The target was a DUF1934 domain-containing protein from Holdemania.

Target sequence: MISKPKQVRVVRTDLNTGQTECLCECACEVAGGNQLFYTETGPDRCPVRVEIQSQSITIQRQGEAVTTMFLVLHQRSVSRIQTEFGVFEIGNLTTLLEQTEDCWRVAYEIGEPGQPSDRFQIEWFFKEAEA

Starting minibinder sequence: MKISKKTKRRIKLLVNKIAKLFREEKKKNPKFNPAKDYSPSELRKIARGYVKVLIFFFTPPPEPVEDLIKEFDKILIKALKKID

In silico complex, binder last:
Amino acid sequence: MISKPKQVRVVRTDLNTGQTECLCECACEVAGGNQLFYTETGPDRCPVRVEIQSQSITIQRQGEAVTTMFLVLHQRSVSRIQTEFGVFEIGNLTTLLEQTEDCWRVAYEIGEPGQPSDRFQIEWFFKEAEA
Amino acid sequence: MKISKKTKRRIKLLVNKIAKLFREEKKKNPKFNPAKDYSPSELRKIARGYVKVLIFFFTPPPEPVEDLIKEFDKILIKALKKID
Repeated sequence: MISKPKQVRVVRTDLNTGQTECLCECACEVAGGNQLFYTETGPDRCPVRVEIQSQSITIQRQGEAVTTMFLVLHQRSVSRIQTEFGVFEIGNLTTLLEQTEDCWRVAYEIGEPGQPSDRFQIEWFFKEAEA
Repeated sequence: MKISKKTKRRIKLLVNKIAKLFREEKKKNPKFNPAKDYSPSELRKIARGYVKVLIFFFTPPPEPVEDLIKEFDKILIKALKKID
């Protein structure tokens, strides 16, 4: 299946403060309606792969450490950080997952149960690439 | 520059995970001494890489990136010295 060229704007919100940041706005590729590929803008130019399903989303970022967030709606899961020294995990809890034609959205917490947690939302806003 | 308690908690979380990996490596290779085996410039490069991991998993902290790297490096060195 040949992917369609698109542009994506990636926005992260800190749900504890309401602060919002655009992580990148760049060309992307969407395959099969549920797989997203792009390279982050900025000095590191890290490739990112995202796979969204009805109840889960996987986000893989290939920086100096390969990070994989596996987020399963309403469940605790783990994010894996693969480094030259081995693999470690950071826990997460996913509280929202939505997919429309124009937007993919996930909200999650990072941290241990019963401790103050960091809460985030990532949104991918899609539009057709201009000629 | 002052690093907030929240930011230090996030740095320590990552450093503790890294230190655990190094302890496991030392069990396999008793000659491994990460406090001595990495030069200061190598440790700084490691710190820079993991500050990027911190920013990816948590929103960017308000502190300047170079201050985050220095604090990460400092906490990392202390943790590595305890692995001997």

All structures and binding outcomes described here were computed, not measured.

## Candidate 1: E25R, Y50F, F56Q

On the binder's first helix, Glu25 had no steady partner. On its second, Tyr50 hydrogen-bonded to target Thr83 and touched Phe88, while Phe56 lay against target Arg61, Thr67 and Met69.

The triple mutant was predicted to bind more tightly and became the current lead. Phe50 lost the hydrogen bond but added target Phe85. Gln56 kept a backbone bond to target Arg12, left Met69 and hydrogen-bonded to Thr67. Arg25 found no lasting contact. Both second-helix changes plausibly suited their surroundings, but no mutation could be credited alone.

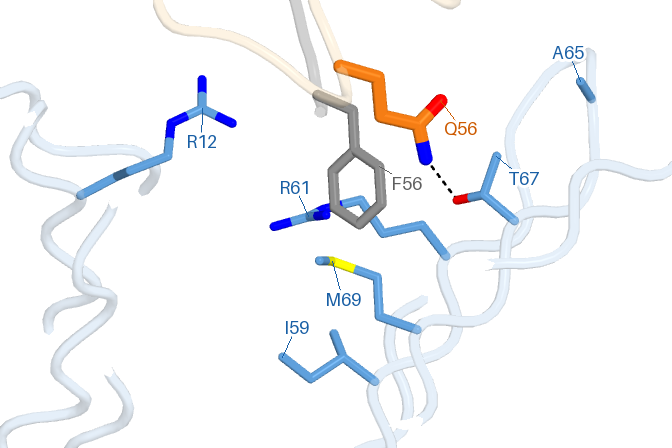
F56Q near target Arg12, Arg61, Thr67 and Met69, with the old side chain gray, the new one orange and target residues blue. Throughout, dashed lines are the polar contacts of just the one model drawn; the text counts only contacts that most of the models share.

## Candidate 2: T59G

Thr59, in the binder loop after the second helix, rested against target Gln19.

Predicted binding tightened, and the mutation was kept. Gly59 only grazed target Arg12 and Glu21, so its contacts did not explain the gain; glycine may have let the backbone turn more comfortably.

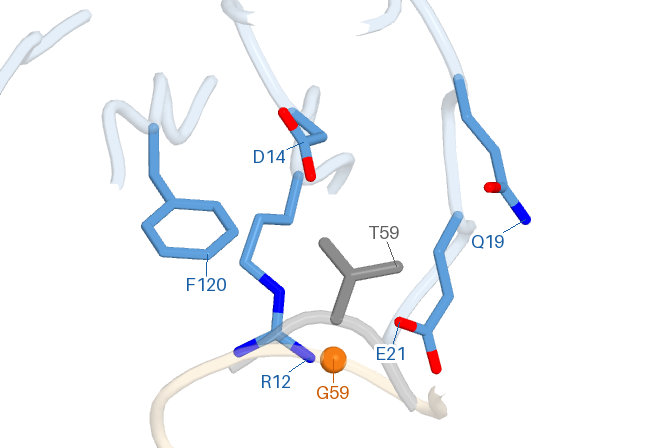
T59G beside target Arg12, Gln19 and Glu21.

## Candidate 3: R10E

This mutation reversed the charge of first-helix Arg10, a salt-bridge partner of target Asp118.

Binding was predicted to be about the same, and the current lead stood. Glu10 sat near the like-charged Asp118, but binder Lys6 picked up a bridge to that aspartate, perhaps compensating.

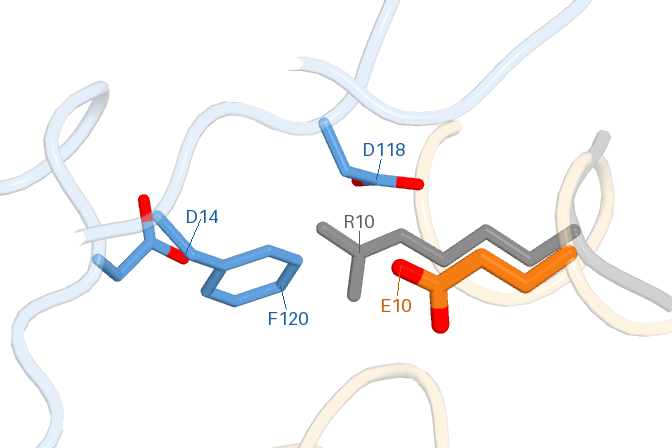
R10E with target Asp14, Asp118 and Phe120.

## Candidate 4: G49I

Gly49, in the binder's second helix, made no consistent contact with the target.

With isoleucine there, the design was predicted to bind more tightly and became the current lead. Ile49 reached target Glu64 and Phe85, probably filling empty space while also favoring the helix. First-helix contacts shifted too: binder Ile18 and Leu21 replaced Leu14 and Lys17 against target Phe88, and binder Arg25 hydrogen-bonded to the backbone of target Phe85.

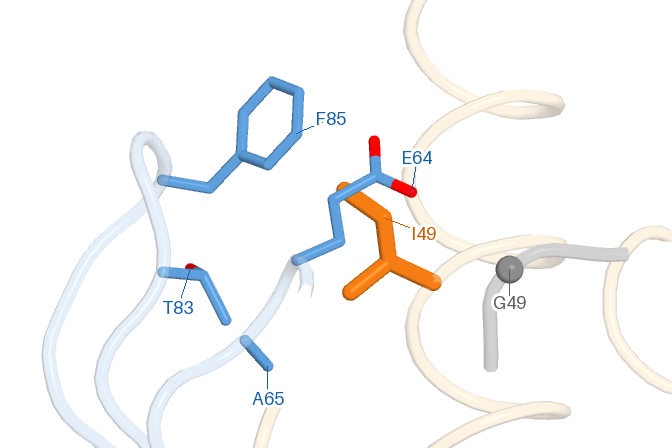
G49I near target Glu64, Thr83 and Phe85.

## Candidate 5: L21A

First-helix Leu21 leaned on target Gly86 and Phe88.

Trimming it gave tighter predicted binding, and the alanine was carried forward. Ala21 still touched Phe88, and binder Phe22 now joined it. The smaller side chain may have let the helix settle better around that ring.

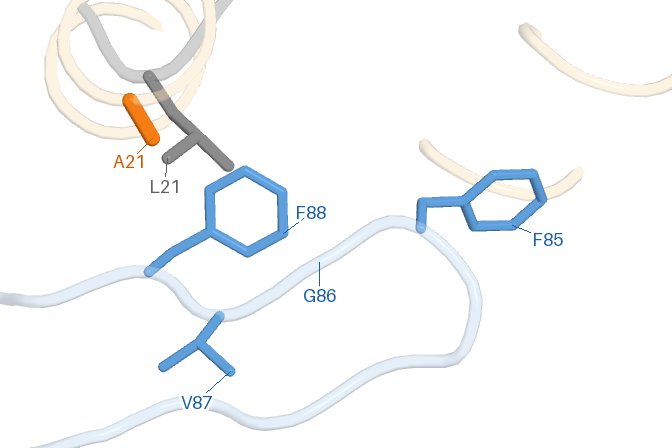
L21A alongside target Gly86 and Phe88.

## Candidate 6: I46V

Second-helix Ile46 was among the binder residues surrounding target Phe85.

Removing one methyl group left predicted binding essentially unchanged, and isoleucine stayed. Val46 maintained the contact, suggesting that the extra carbon contributed little.

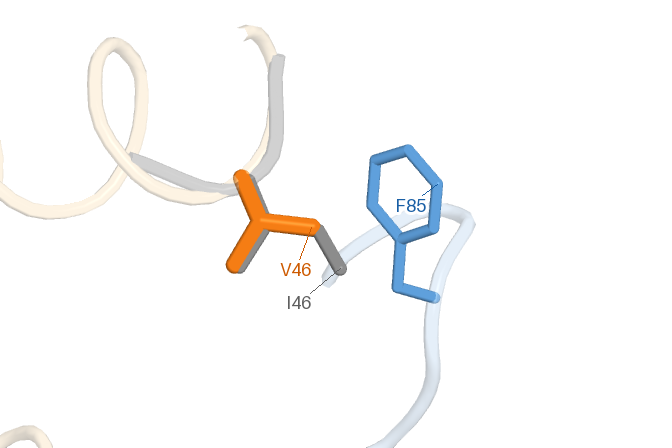
I46V next to target Phe85.

## Candidate 7: F57W

Late in the second helix, Phe57 nestled among target Thr67, Met69, Ile81, Ile90 and Ile110, a largely hydrophobic strand surface.

The tryptophan variant was predicted to bind about as tightly and was not adopted. Trp57 retained those neighbors, reached target Ser79 and hydrogen-bonded to Thr67. The site apparently had room for a larger ring without rewarding it.

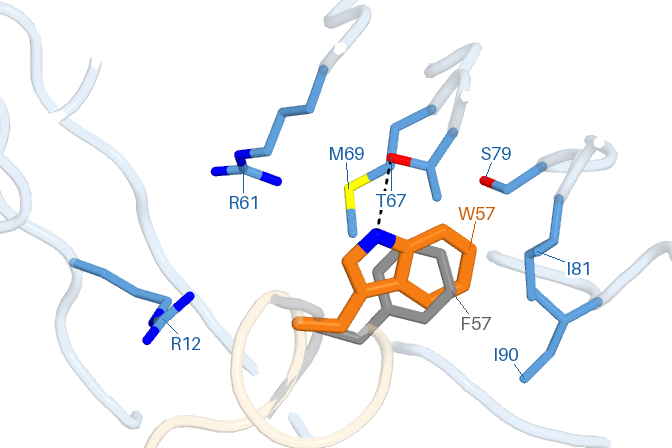
F57W among target Thr67, Met69, Ser79, Ile81 and Ile90.

## Candidate 8: I18A

Ile18, on the first helix, pressed against target Phe88.

This candidate was predicted to bind more weakly and was dropped. Ala18 still touched the ring, but a methyl group probably covered it less well. Nearby, binder Phe50 lost contact with target Ile81.

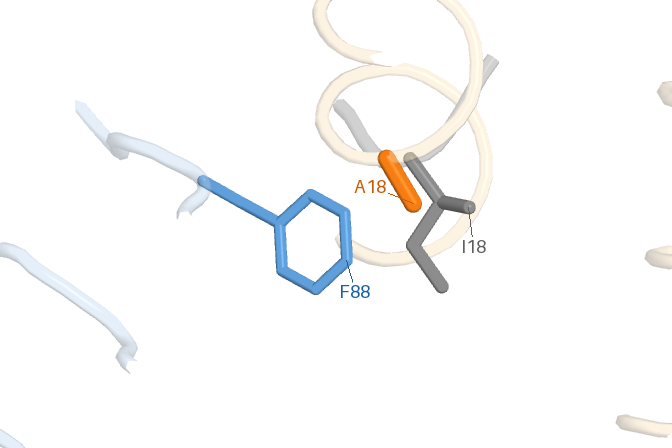
I18A beside target Phe88.

## Candidate 9: R25E, K45Y, F50L

Binder Arg25 bonded to the backbone of target Phe85. On the second helix, Lys45 lay along that residue and formed a salt bridge with target Glu84, while Phe50 contacted target Ile81, Thr83 and Phe88.

Together the mutations weakened predicted binding, and none was kept. Glu25 had no stable partner, Tyr45 traded the bridge for a hydrogen bond and left Phe85, and Leu50 retained only Phe88. Poorer hydrophobic coverage and less favorable charge could both have contributed, but their effects were not separated.

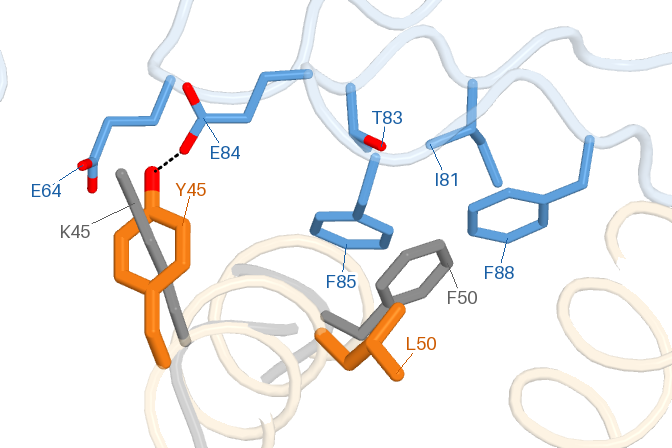
K45Y and F50L with target Ile81, Thr83, Glu84, Phe85 and Phe88.

## Candidate 10: R9H

First-helix Arg9 formed a salt bridge with target Asp118.

The prediction showed little change in binding, so arginine remained. His9 lost the bridge and merely brushed target Pro116. Binder Arg10 also paired with Asp118, which may have made Arg9 dispensable.

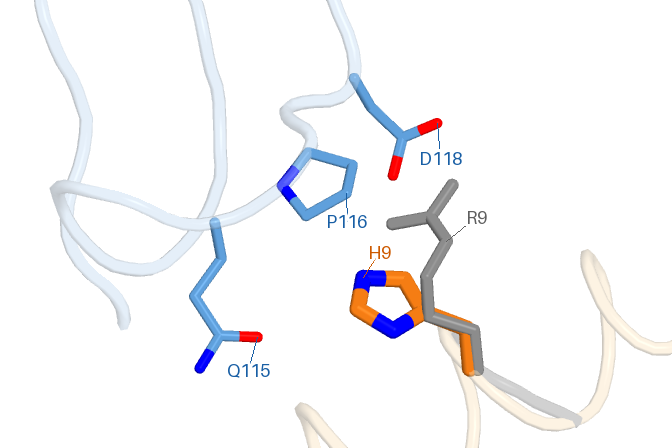
R9H near target Pro116 and Asp118.

## Candidate 11: K6T

Lys6, early in the first helix, only skimmed target Asp14 and Thr17.

Predicted binding held level, and the current lead was retained. Thr6 made no persistent contact, consistent with a peripheral position that had little to lose.

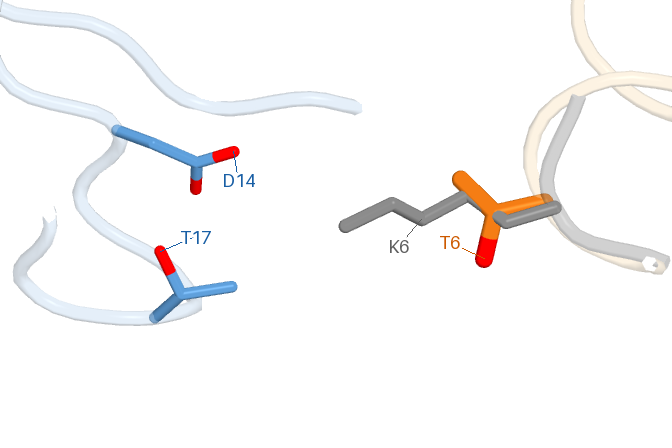
K6T with target Asp14 and Thr17.

## Candidate 12: R25K

This mutation preserved the charge of binder Arg25, the hydrogen-bond donor to the backbone of target Phe85.

The variant was predicted to bind much as before and was not taken forward. Lys25 had no steady contact, implying that the bond was worth little.

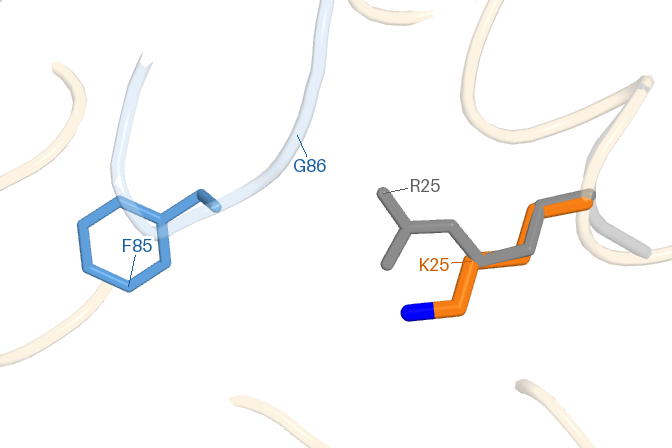
R25K near target Phe85 and Gly86.

## Candidate 13: R25L

Here the same arginine, with its bond to target Phe85, gave way to an uncharged side chain.

Again predicted binding scarcely moved, and Arg25 stayed. Leu25 did not engage the target, so positive charge also seemed unnecessary at this position.

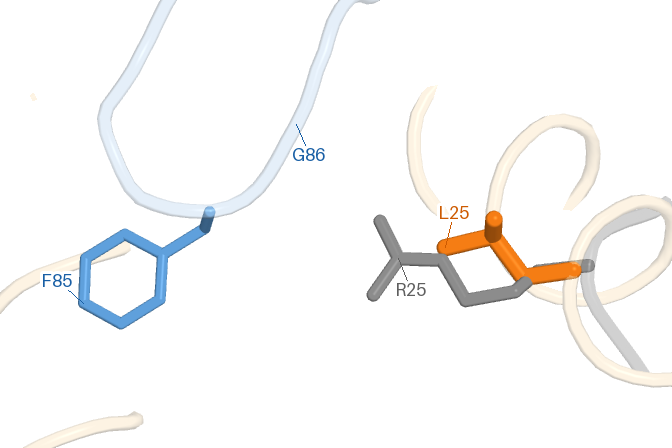
R25L beside target Phe85 and Gly86.

## Candidate 14: I46Y

Binder Ile46, which touched target Phe85, was replaced with an aromatic residue.

Weaker binding was predicted, and the current lead stood. Tyr46 contacted both Phe85 and target Phe88, so lost contacts were not the explanation. Since valine had been tolerated, the bulkier ring may have fitted awkwardly beside these phenylalanines.

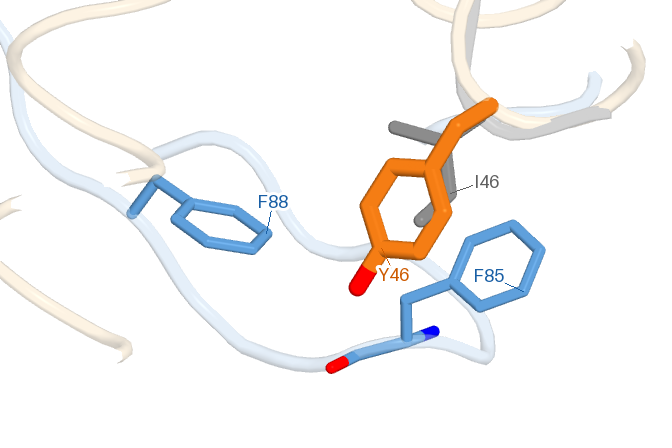
I46Y with target Phe85 and Phe88.

## Candidate 15: F58R

At the end of the second helix, Phe58 sat against target Ile110, Asp118 and Phe120.

The arginine variant was predicted to bind far more weakly and was discarded. Arg58 stayed beside Phe120 and formed a salt bridge with Asp118, but lost Ile110, while binder Arg9 lost its own bridge to Asp118. The new ion pair probably could not repay the cost of putting a charge where a ring had covered hydrophobic surface.

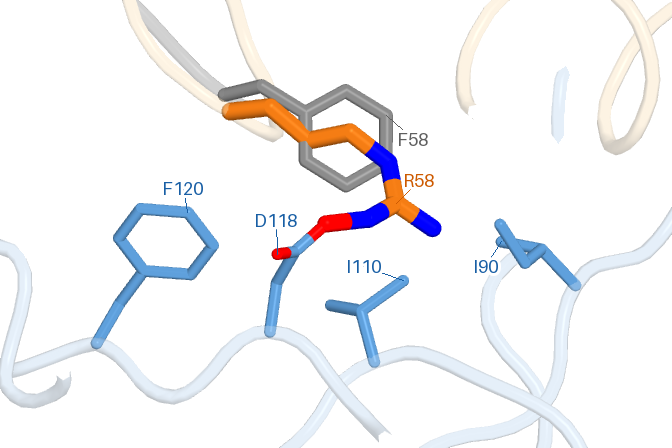
F58R among target Ile110, Asp118 and Phe120.

## Candidate 16: R9K, K17I, R23K

All three mutations lay on the first helix. Arg9 paired with target Asp118, Lys17 touched target Glu89 and Ile90 and bridged to Glu112, and Arg23 had no regular partner.

The combination was predicted to bind about equally well and was not kept. Lys9 just grazed target Pro116, Ile17 exchanged the bridge for contact with target Phe88, and Lys23 remained unengaged. Added hydrophobic contact may have offset the lost bridges, or all these changes may have mattered little.

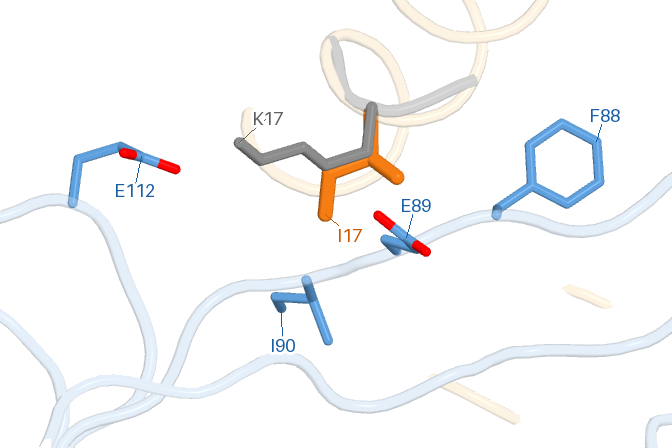
K17I near target Phe88, Glu89, Ile90 and Glu112.

## The final design and what the target favors

The best design was candidate 5, carrying L21A, E25R, G49I, Y50F, F56Q and T59G. It was predicted to bind far more tightly than the start, with a confidently modelled interface.

Final sequence: MKISKKTKRRIKLLVNKIAKAFRERKKKNPKFNPAKDYSPSELRKIARIFVKVLIQFFGPPPEPVEDLIKEFDKILIKALKKID

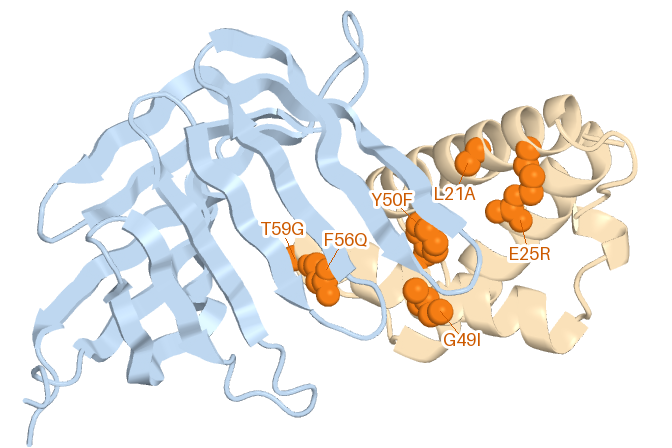
The whole final complex, with the target pale blue, the binder pale orange and side chains that differ from the start as orange spheres.

The predictions favored hydrophobic coverage of two target regions. On the strand surface containing Met69, Ile81, Ile90, Ile110 and Phe120, they favored phenylalanine at binder position 58 and accepted phenylalanine or tryptophan at 57. Around target Phe85 and Phe88, size appeared to matter: the binder did best with isoleucine at 18 and 49, alanine at 21, and isoleucine or valine at 46. Glycine was preferred to threonine at loop position 59. Binder Phe50, Gln56 and Lys45 belonged to the favored arrangement, though none was tested alone.

Individual polar contacts from binder positions 9, 10 and 25 seemed replaceable. The predictions argued against shrinking Ile18 to alanine, putting a bulky ring at 46, combining R25E, K45Y and F50L, and above all trading Phe58 for arginine, even with a salt bridge on offer.